The target is an immunity protein 35 domain-containing protein from Gammaproteobacteria.

Target sequence (residues cited without a prefix): MSMNLVEAEKIVLSELAKPSISNGIEVGLLTDETIEKDWGWVFFYQSIDFIKSGDFLDMLGGNAPIMINKRTGELIHTGTAYEVNYYIKEYEGSL

Starting antibody Fv (heavy chain H: and light chain L:, each numbered sequentially): VH: QVQLVQSGAEVKKPGASVKVSCKAFGYSFNNMLIHWVRQAPGQGLEWVGWIDFLIDRTNYAQKFQGRVTMTRDTSISTAYMELSRLRSDDTAVYYCARLDTDIKTPTIWGQGTMVTVSS VL: DIQMTQSPSSVSASVGDRVTIACRASESLSNYFNWYQQRPGKAPQLLIYAISNLYSGVPSRFSGSGSGTDFTLTINSLQPEDFATYYCQQNGKKGSTFGGGTKLEIK

Predicted starting complex, target first:
């Protein structure tokens, strides 16, 4: 049974809660920006403070999108060196 | 190479609008916040506003509220600044600049776009 | 909006001189305060961020200091390439503001 979006969001938020990922900064998903694919989702996130304030001083840097494969449950970190589509195509090529 | 490349110079009449583009190379849109800054000939720098690419949020200087619209097209990594109801004192070089989110400061600047408003 | 007042508006100096440029804010600022250099016909370049931190590649003859409403840029031992216009900038939740600029000219 493939996981649903709500389950995937919980997995991503749990990963983002790790200090090594967010450095202790509280983050939220930008759910309106989530990309859906046949194989899963691409999640975007930012600091809760920036989401609420609109103050770019609160922006989290290095916030590479996270992908979830809905069939395998695989969590994939992308990067910030390229556009997100580069990472998506690279992952899709591996399937 | 990370860079910003802007559209070419524009000559406009008073009352018209102008739309300046700023294309980013080598950027993810989740890390892209673009400032727009203008400089009239022989004058200082004047902040116009910024746009965040990911959540399409804008913040405009009060002076430009109601006349400026900042947009983006994430599929081509391009920011736009449109200024309407142009007048002669809008003649300026318009720069785009990308925020470095680690130091919270624009560090990469476009080459500038000269907009001339004359009868 | 926060007002930023730079002084002097211009200064003439010789190679080897020490120059100090001042910037005063209309209200107390956080440490998100920067200095830029702009040469004629070029885009501005970051010199100093967060009041006193040199940006990558900036020579150590540049230094920044200040707090509250009063900030300074100091250039020790001026070089020929330092003759340019300098701008202070603040960033905050209400947006960004630049000072009026200080043109540094060769004497």
């Amino acid at each position: 049974m493939s996981m649903n979006l709500v389950e995937a969001e919980k997995i991503v938020l749990s990963e983002l809660a790790k200090p090594s990922i967010s450095n202790g900064i509280e983050v939220g998903l930008l759910t309106d920006e989530t990309i859906e694919k046949d194989w899963g989702w691409v999640f975007f996130y930012q600091s809760i403070d920036f989401i609420k304030s609109g103050d770019f001083l609160d922006m989290l840097g290095g916030n590479a999108p996270i992908m979830i494969n809905k069939r395998t449950g695989e969590l994939i970190h992308t990067g910030t060196a390229y556009e997100v589509n580069y990472y998506i195509k690279e992952y899709e090529g591996s399937l | 190479q990370v860079q910003l490349v802007q559209s070419g110079a524009e000559v406009k009449k008073p009352g018209a609008s102008v739309k300046v583009s700023c294309k980013a190379f080598g950027y993810s849109f989740n890390n892209m916040l673009i400032h727009w800054v203008r400089q009239a000939p022989g004058q200082g720098l004047e902040w116009v506003g910024w746009i965040d690419f990911l959540i399409d949020r804008t913040n405009y200087a009060q002076k430009f509220q109601g006349r400026v619209t900042m947009t983006r097209d994430t599929s081509i990594s391009t920011a736009y600044m449109e200024l309407s109801r142009l007048r002669s004192d809008d003649t300026a070089v318009y720069y785009c600049a990308r925020l470095d989110t680690d130091i919270k400061t624009p560090t990469i600047w476009g080459q500038g776009t000269m907009v001339t408003v004359s009868s | 909006d926060i007002q930023m007042t730079q002084s002097p508006s211009s200064v003439s100096a010789s190679v080897g001189d020490r120059v100090t440029i001042a910037c005063r804010a209309s209200e107390s600022l956080s440490n998100y305060f920067n200095w830029y250099q702009q040469r004629p016909g070029k885009a501005p370049q970051l010199l100093i961020y967060a009041i006193s931190n040199l940006y990558s590649g900036v020579p150590s003859r540049f230094s920044g200091s200040g707090s509250g409403t009063d900030f300074t840029l100091t250039i020790n031992s001026l070089q020929p390439e330092d003759f340019a216009t300098y701008y202070c900038q603040q960033n905050g939740k209400k947006g960004s503001t630049f000072g009026g600029g200080t043109k540094l000219e060769i004497k």

All structures and binding effects described here are computed predictions, not measurements.

## Step 1: H:Leu33 and H:Arg57

The paired swaps H:L33K and H:R57S probably leave the binder holding the target less tightly, as modelled. In the starting design, H:Leu33 lies against Phe56 and Met59, while H:Arg57 hydrogen-bonds to the backbone of Phe50 and Ile51 and touches Gly54. The variant cannot be placed reliably. A charge beside nonpolar residues or a serine too short to reach the backbone could each be responsible. The starting sequence remains the working design.

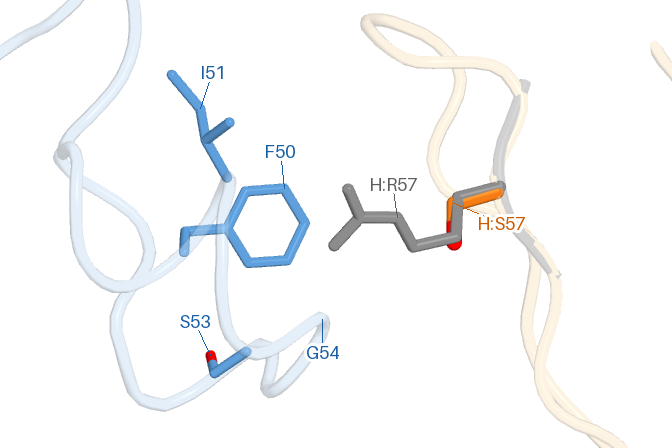
H:R57S overlaid on the earlier pose, with the old side chain gray, the new one orange, and target residues Phe50, Ile51, Ser53 and Gly54 blue. Dashes in these pictures mark polar contacts in a single prediction; the text follows the consensus of the predictions, so the two can differ.

## Step 2: H:Asn31 and H:Arg57

With H:N31P and H:R57D, the variant's predicted grip is looser than before. H:Asn31 originally rests on Thr80, but the new contacts are uncertain. Proline may distort CDR-H1, and aspartate cannot donate hydrogen bonds as arginine does. Neither swap is kept.

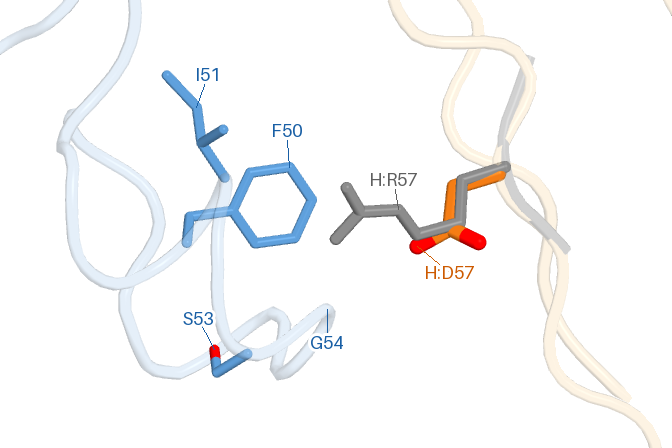
H:R57D overlaid on the earlier pose, beside target Phe50, Ile51, Ser53 and Gly54.

## Step 3: H:Asn30 and H:Thr101

Following H:N30I and H:T101F, computed affinity decreases relative to the working design. H:Asn30 contacts Phe44 and Pro65 and hydrogen-bonds to the Asn63 backbone, while H:Thr101 meets Met59. No dependable binding geometry emerges for the variant. Losing the amide or adding a bulky ring might explain the decline, and both swaps are dropped.

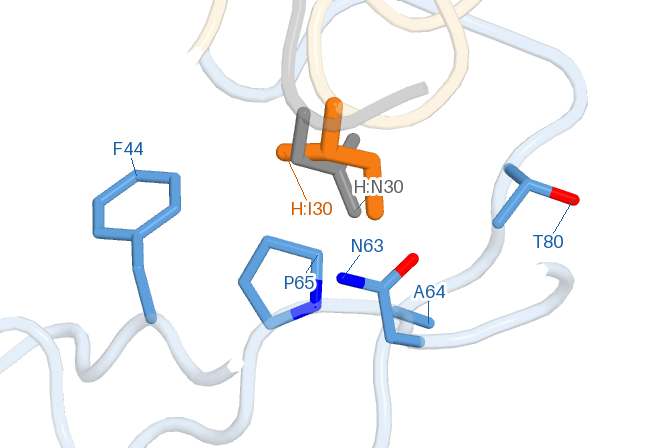
H:N30I with target Phe44, Asn63 and Pro65.

## Step 4: H:Asn31 and H:Leu54

Introducing H:N31H and H:L54V is expected to lower binding. H:Leu54 in CDR-H2 spans Leu30, Glu33 and Phe44. The shorter valine may underfill this patch, or histidine may fit poorly near Thr80, but the variant's placement is too uncertain to say. The working design is unchanged.

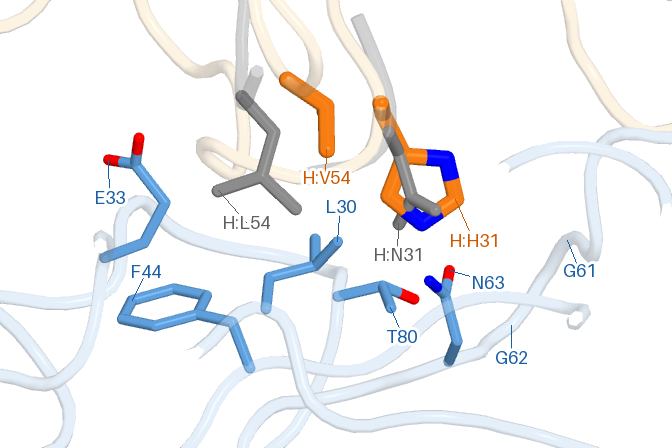
H:N31H and H:L54V with target Leu30, Glu33, Phe44, Asn63 and Thr80.

## Step 5: H:Lys104

When H:K104Y enters the working design, predicted binding is essentially unchanged. Like lysine, tyrosine at this CDR-H3 position contacts Leu57 and hydrogen-bonds to the Met59 backbone. It also reaches Phe56, but the extra contact brings no evident benefit, so lysine stays.

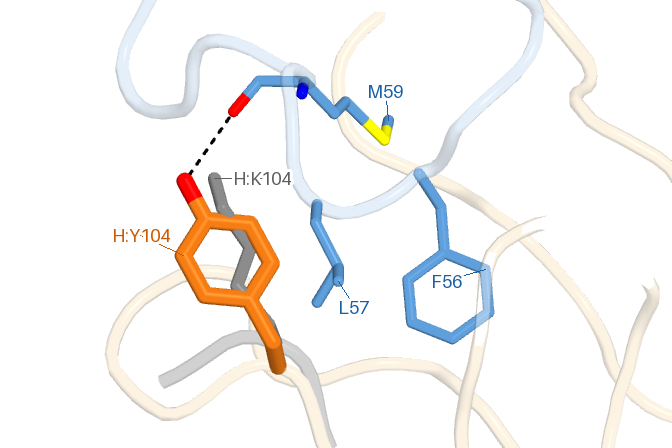
H:K104Y with target Phe56, Leu57 and Met59.

## Step 6: L:Ser96

By prediction, L:S96P probably leaves the binder holding the target more tightly. This CDR-L3 serine has no persistent target contact, whereas proline sits against Phe56. Its nonpolar ring plausibly extends the pocket that H:Leu33, H:His35, H:Trp50, H:Leu99 and L:Asn91 form around that aromatic side chain, and may also stiffen the loop. The swap joins the working design.

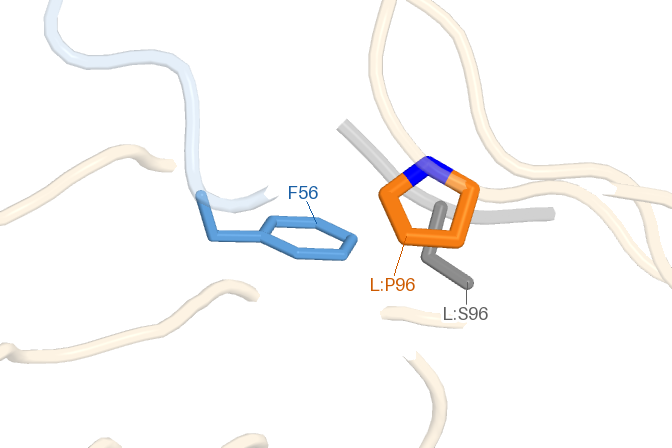
L:S96P with target Phe56.

## Step 7: H:Thr101

The H:T101Y variant's modelled grip is looser than before. Threonine in CDR-H3 lies against Met59, while the tyrosine variant has no well-defined position on the target. Together with the phenylalanine in step 3, this suggests too little room for an aromatic ring. Threonine is retained.

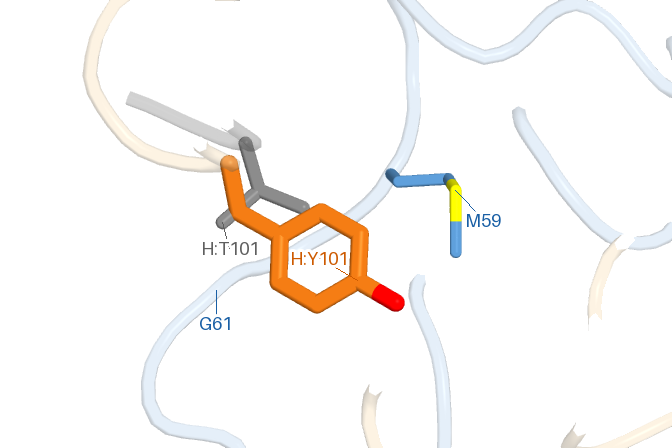
H:T101Y with target Met59 and Gly61.

## Step 8: H:Phe53 and L:Ser30

After H:F53P and L:S30N, predicted affinity increases over the working design. Position H:53 in CDR-H2 makes no lasting target contact with either residue, and L:30 in CDR-L1 gains only a glancing one with Leu57. Elsewhere, H:Ile55 picks up Glu33 and H:Thr101 picks up Gly61, while H:Asn30 loses Phe44 and Pro65 and H:Asp52 loses Phe50.

These mixed changes do not clearly explain the gain. Proline may reshape its loop, but neither swap can be credited alone. Both are carried forward.

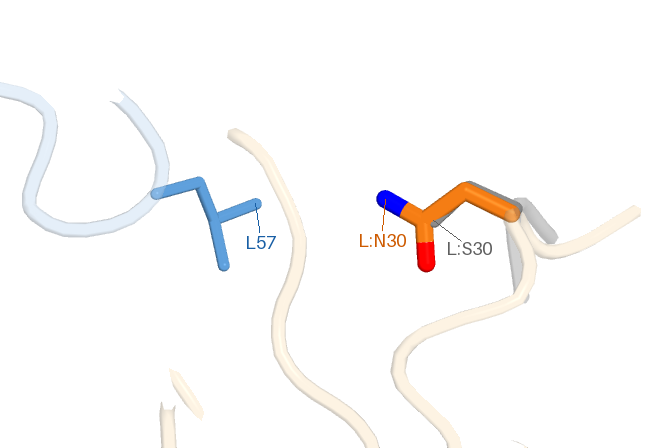
L:S30N with target Leu57.

## Step 9: L:Asn91

Introducing L:N91L is predicted to lower binding sharply. Both side chains touch Phe56 from CDR-L3, and the losses appear in the heavy chain. The H:Phe29 backbone gives up a hydrogen bond to Glu83, H:Trp50 parts from Phe50, and H:Thr101 parts from Gly61. Replacing the polar amide may alter how Phe56 is seated and so shift the wider interface. Asparagine stays.

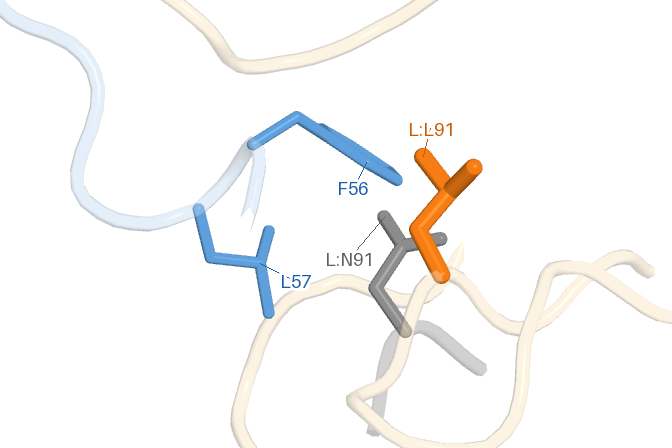
L:N91L with target Phe56 and Leu57.

## Step 10: H:Ser28

When H:S28I is introduced, computed binding is greatly weakened. In the working design, this CDR-H1 serine nestles against Thr80, shares a backbone-to-backbone hydrogen bond with it, and also bonds to the Tyr82 backbone. The variant yields no trustworthy arrangement. Branched, nonpolar isoleucine may disrupt this close polar approach, and the swap is discarded.

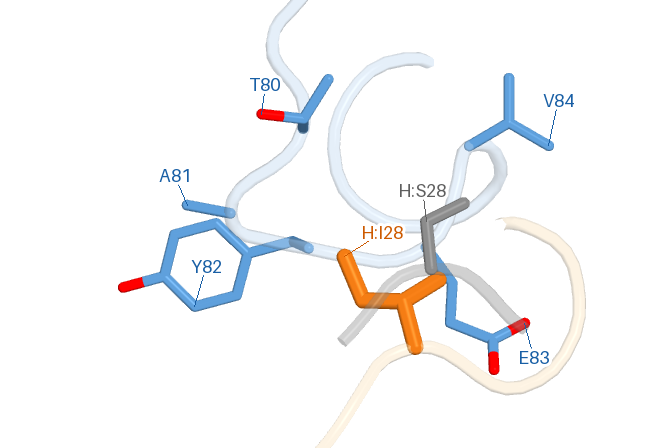
H:S28I with target residues Thr80 through Val84.

## Step 11: H:Pro106 and L:Asn91

Together, H:P106M and L:N91I probably leave the binder less tightly bound in the model. Position H:106 in CDR-H3 has no stable target contact before or after. L:Ile91 still meets Phe56, but L:Pro96 no longer does. H:Lys104 gains Phe56 while losing a hydrogen bond to the Leu57 backbone, and L:Lys93 gains Asp55. As in step 9, an aliphatic residue at L:91 may disturb the pocket, although removing H:Pro106 could also contribute. Neither swap is adopted.

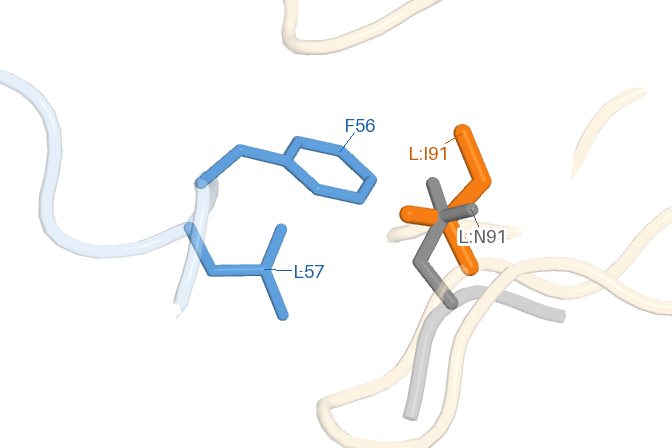
L:N91I with target Phe56 and Leu57.

## Step 12: L:Gly92

The L:G92S variant's expected grip is about the same as before. Glycine in CDR-L3 makes no consistent target contact, and serine only brushes Leu57, apparently too lightly to matter. The working design keeps glycine.

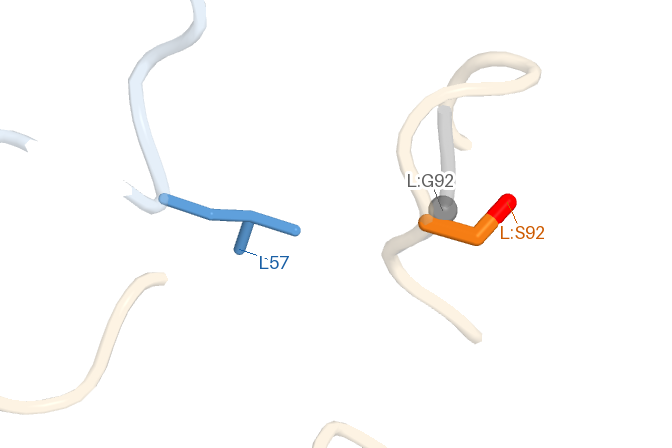
L:G92S with target Leu57.

## Step 13: H:Ser28

Following H:S28H, modelled affinity falls far below that of the working design. Serine's hydrogen bonds to Thr80 and Tyr82 are again at stake, and the variant cannot be positioned with confidence. Histidine can form hydrogen bonds yet fares much like isoleucine, suggesting that serine's small size matters in this arrangement. Serine remains.

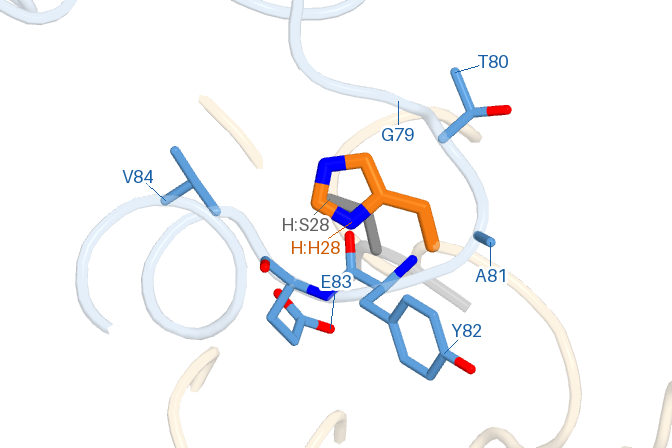
H:S28H with target residues Gly79 through Val84.

## Step 14: H:Asn31

Introducing H:N31M is expected to raise binding. By now, this CDR-H1 asparagine only grazes Gly79 and Thr80. Methionine instead settles against Phe44, Asn63 and Pro65, the patch that H:Asn30 contacts in the starting design. Its long, flexible, nonpolar side chain likely suits the phenylalanine and proline rings. The proline and histidine tried earlier at H:31 lack that flexibility, though their partner swaps obscure the comparison. Methionine enters the working design.

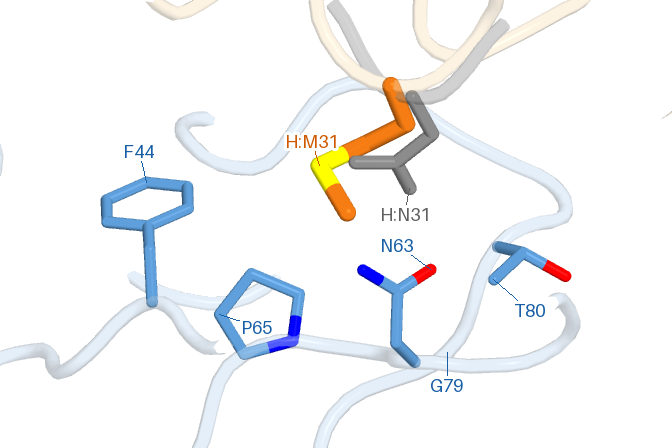
H:N31M with target Phe44, Asn63, Pro65, Gly79 and Thr80.

## Step 15: H:Leu54

When H:L54M is added to the working design, predicted binding weakens. Leucine now touches Glu33 and Phe44, and methionine keeps both while adding Leu30. Meanwhile, Phe50 loses contact with H:Trp50 and gains it with H:Asp52. Exchanging an aromatic partner for a charged one may outweigh the longer reach. Leucine is retained.

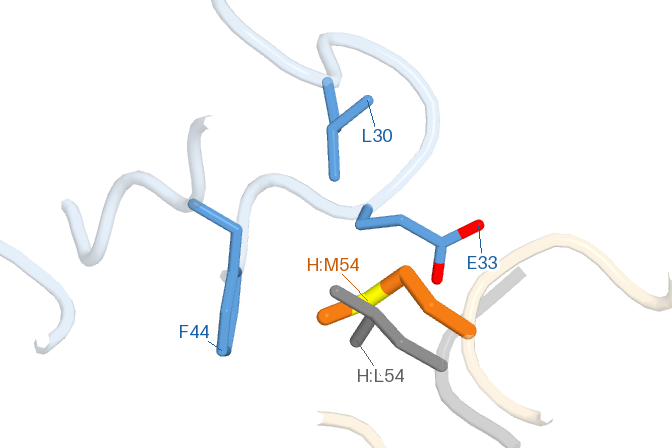
H:L54M with target Leu30, Glu33 and Phe44.

## Step 16: H:Ser28 and H:Trp50

As computed, H:S28Y with H:W50G probably leaves the binder holding the target far less tightly. H:Ser28 at this stage only skims Thr80, Tyr82, Glu83 and Val84, whereas tyrosine makes fuller contact with Phe44, Tyr82, Glu83 and Val84. Glycine, however, forfeits the CDR-H2 tryptophan's contacts with Phe50, Gly54 and Phe56, and H:Thr101 loses Gly61. Removing a wall of the Phe56 pocket is a plausible cause, but the earlier results at H:28 mean tyrosine may share the blame. Neither swap is kept.

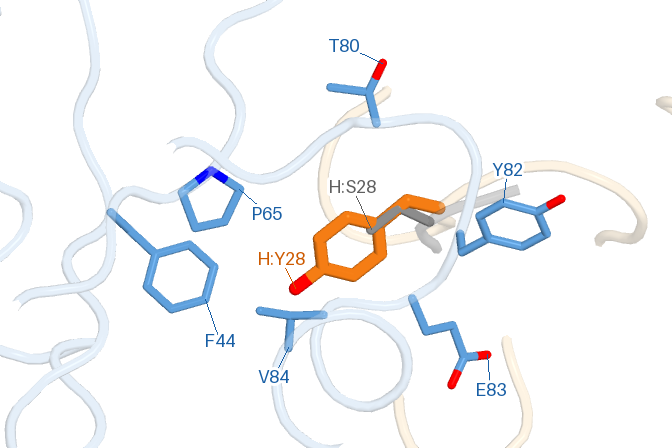
H:S28Y with target Phe44, Tyr82, Glu83 and Val84.

## The resulting design

The best design carries L:S96P, H:F53P, L:S30N and H:N31M. It is predicted to bind far better than the starting antibody, with moderate confidence in the modelled interface.

Final sequence: VH: QVQLVQSGAEVKKPGASVKVSCKAFGYSFNMMLIHWVRQAPGQGLEWVGWIDPLIDRTNYAQKFQGRVTMTRDTSISTAYMELSRLRSDDTAVYYCARLDTDIKTPTIWGQGTMVTVSS VL: DIQMTQSPSSVSASVGDRVTIACRASESLNNYFNWYQQRPGKAPQLLIYAISNLYSGVPSRFSGSGSGTDFTLTINSLQPEDFATYYCQQNGKKGPTFGGGTKLEIK

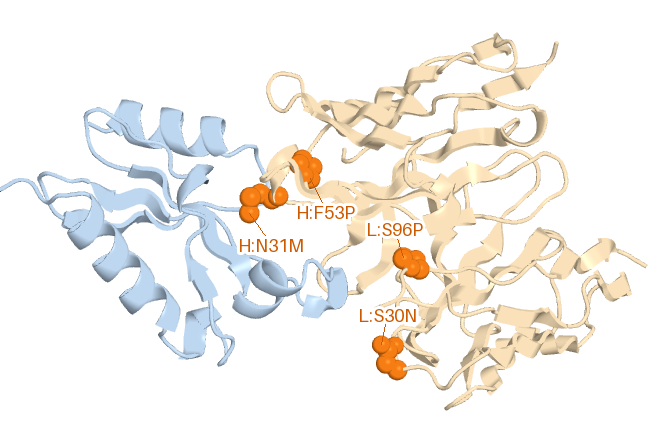
The whole final complex, with the target pale blue, the binder pale orange, and side chains that differ from the start as orange spheres.

## What the predictions favor

The predictions favor enclosing target Phe56 in a largely nonpolar and aromatic pocket made of H:Leu33, H:His35, H:Trp50, H:Leu99 and L:Pro96, with polar asparagine retained at L:91. Around Phe44, they favor flexible methionine at H:31 and leucine at H:54, with H:Ile55 covering Leu30 and Glu33.

Long hydrogen-bond donors reach the target's backbone: H:Arg57 at Phe50 and Ile51, and H:Lys104 at Leu57 and Met59, with tyrosine also tolerated at H:104. Compact H:Thr101 fits beside Met59 and Gly61, L:Tyr32 covers Leu57, and the framework residue H:Ser77 hydrogen-bonds to Glu83. H:Pro53 and L:Asn30 are supported only as a pair.

Single swaps argue against bulkier residues at H:28, tyrosine at H:101, leucine at L:91 and methionine at H:54. Paired swaps suggest, less directly, avoiding a charge at H:33 or a shorter side chain at H:50 or H:57. Added nonpolar contact is favored where a lightly engaged position can reach Phe56 or Phe44 without displacing its neighbors' contacts.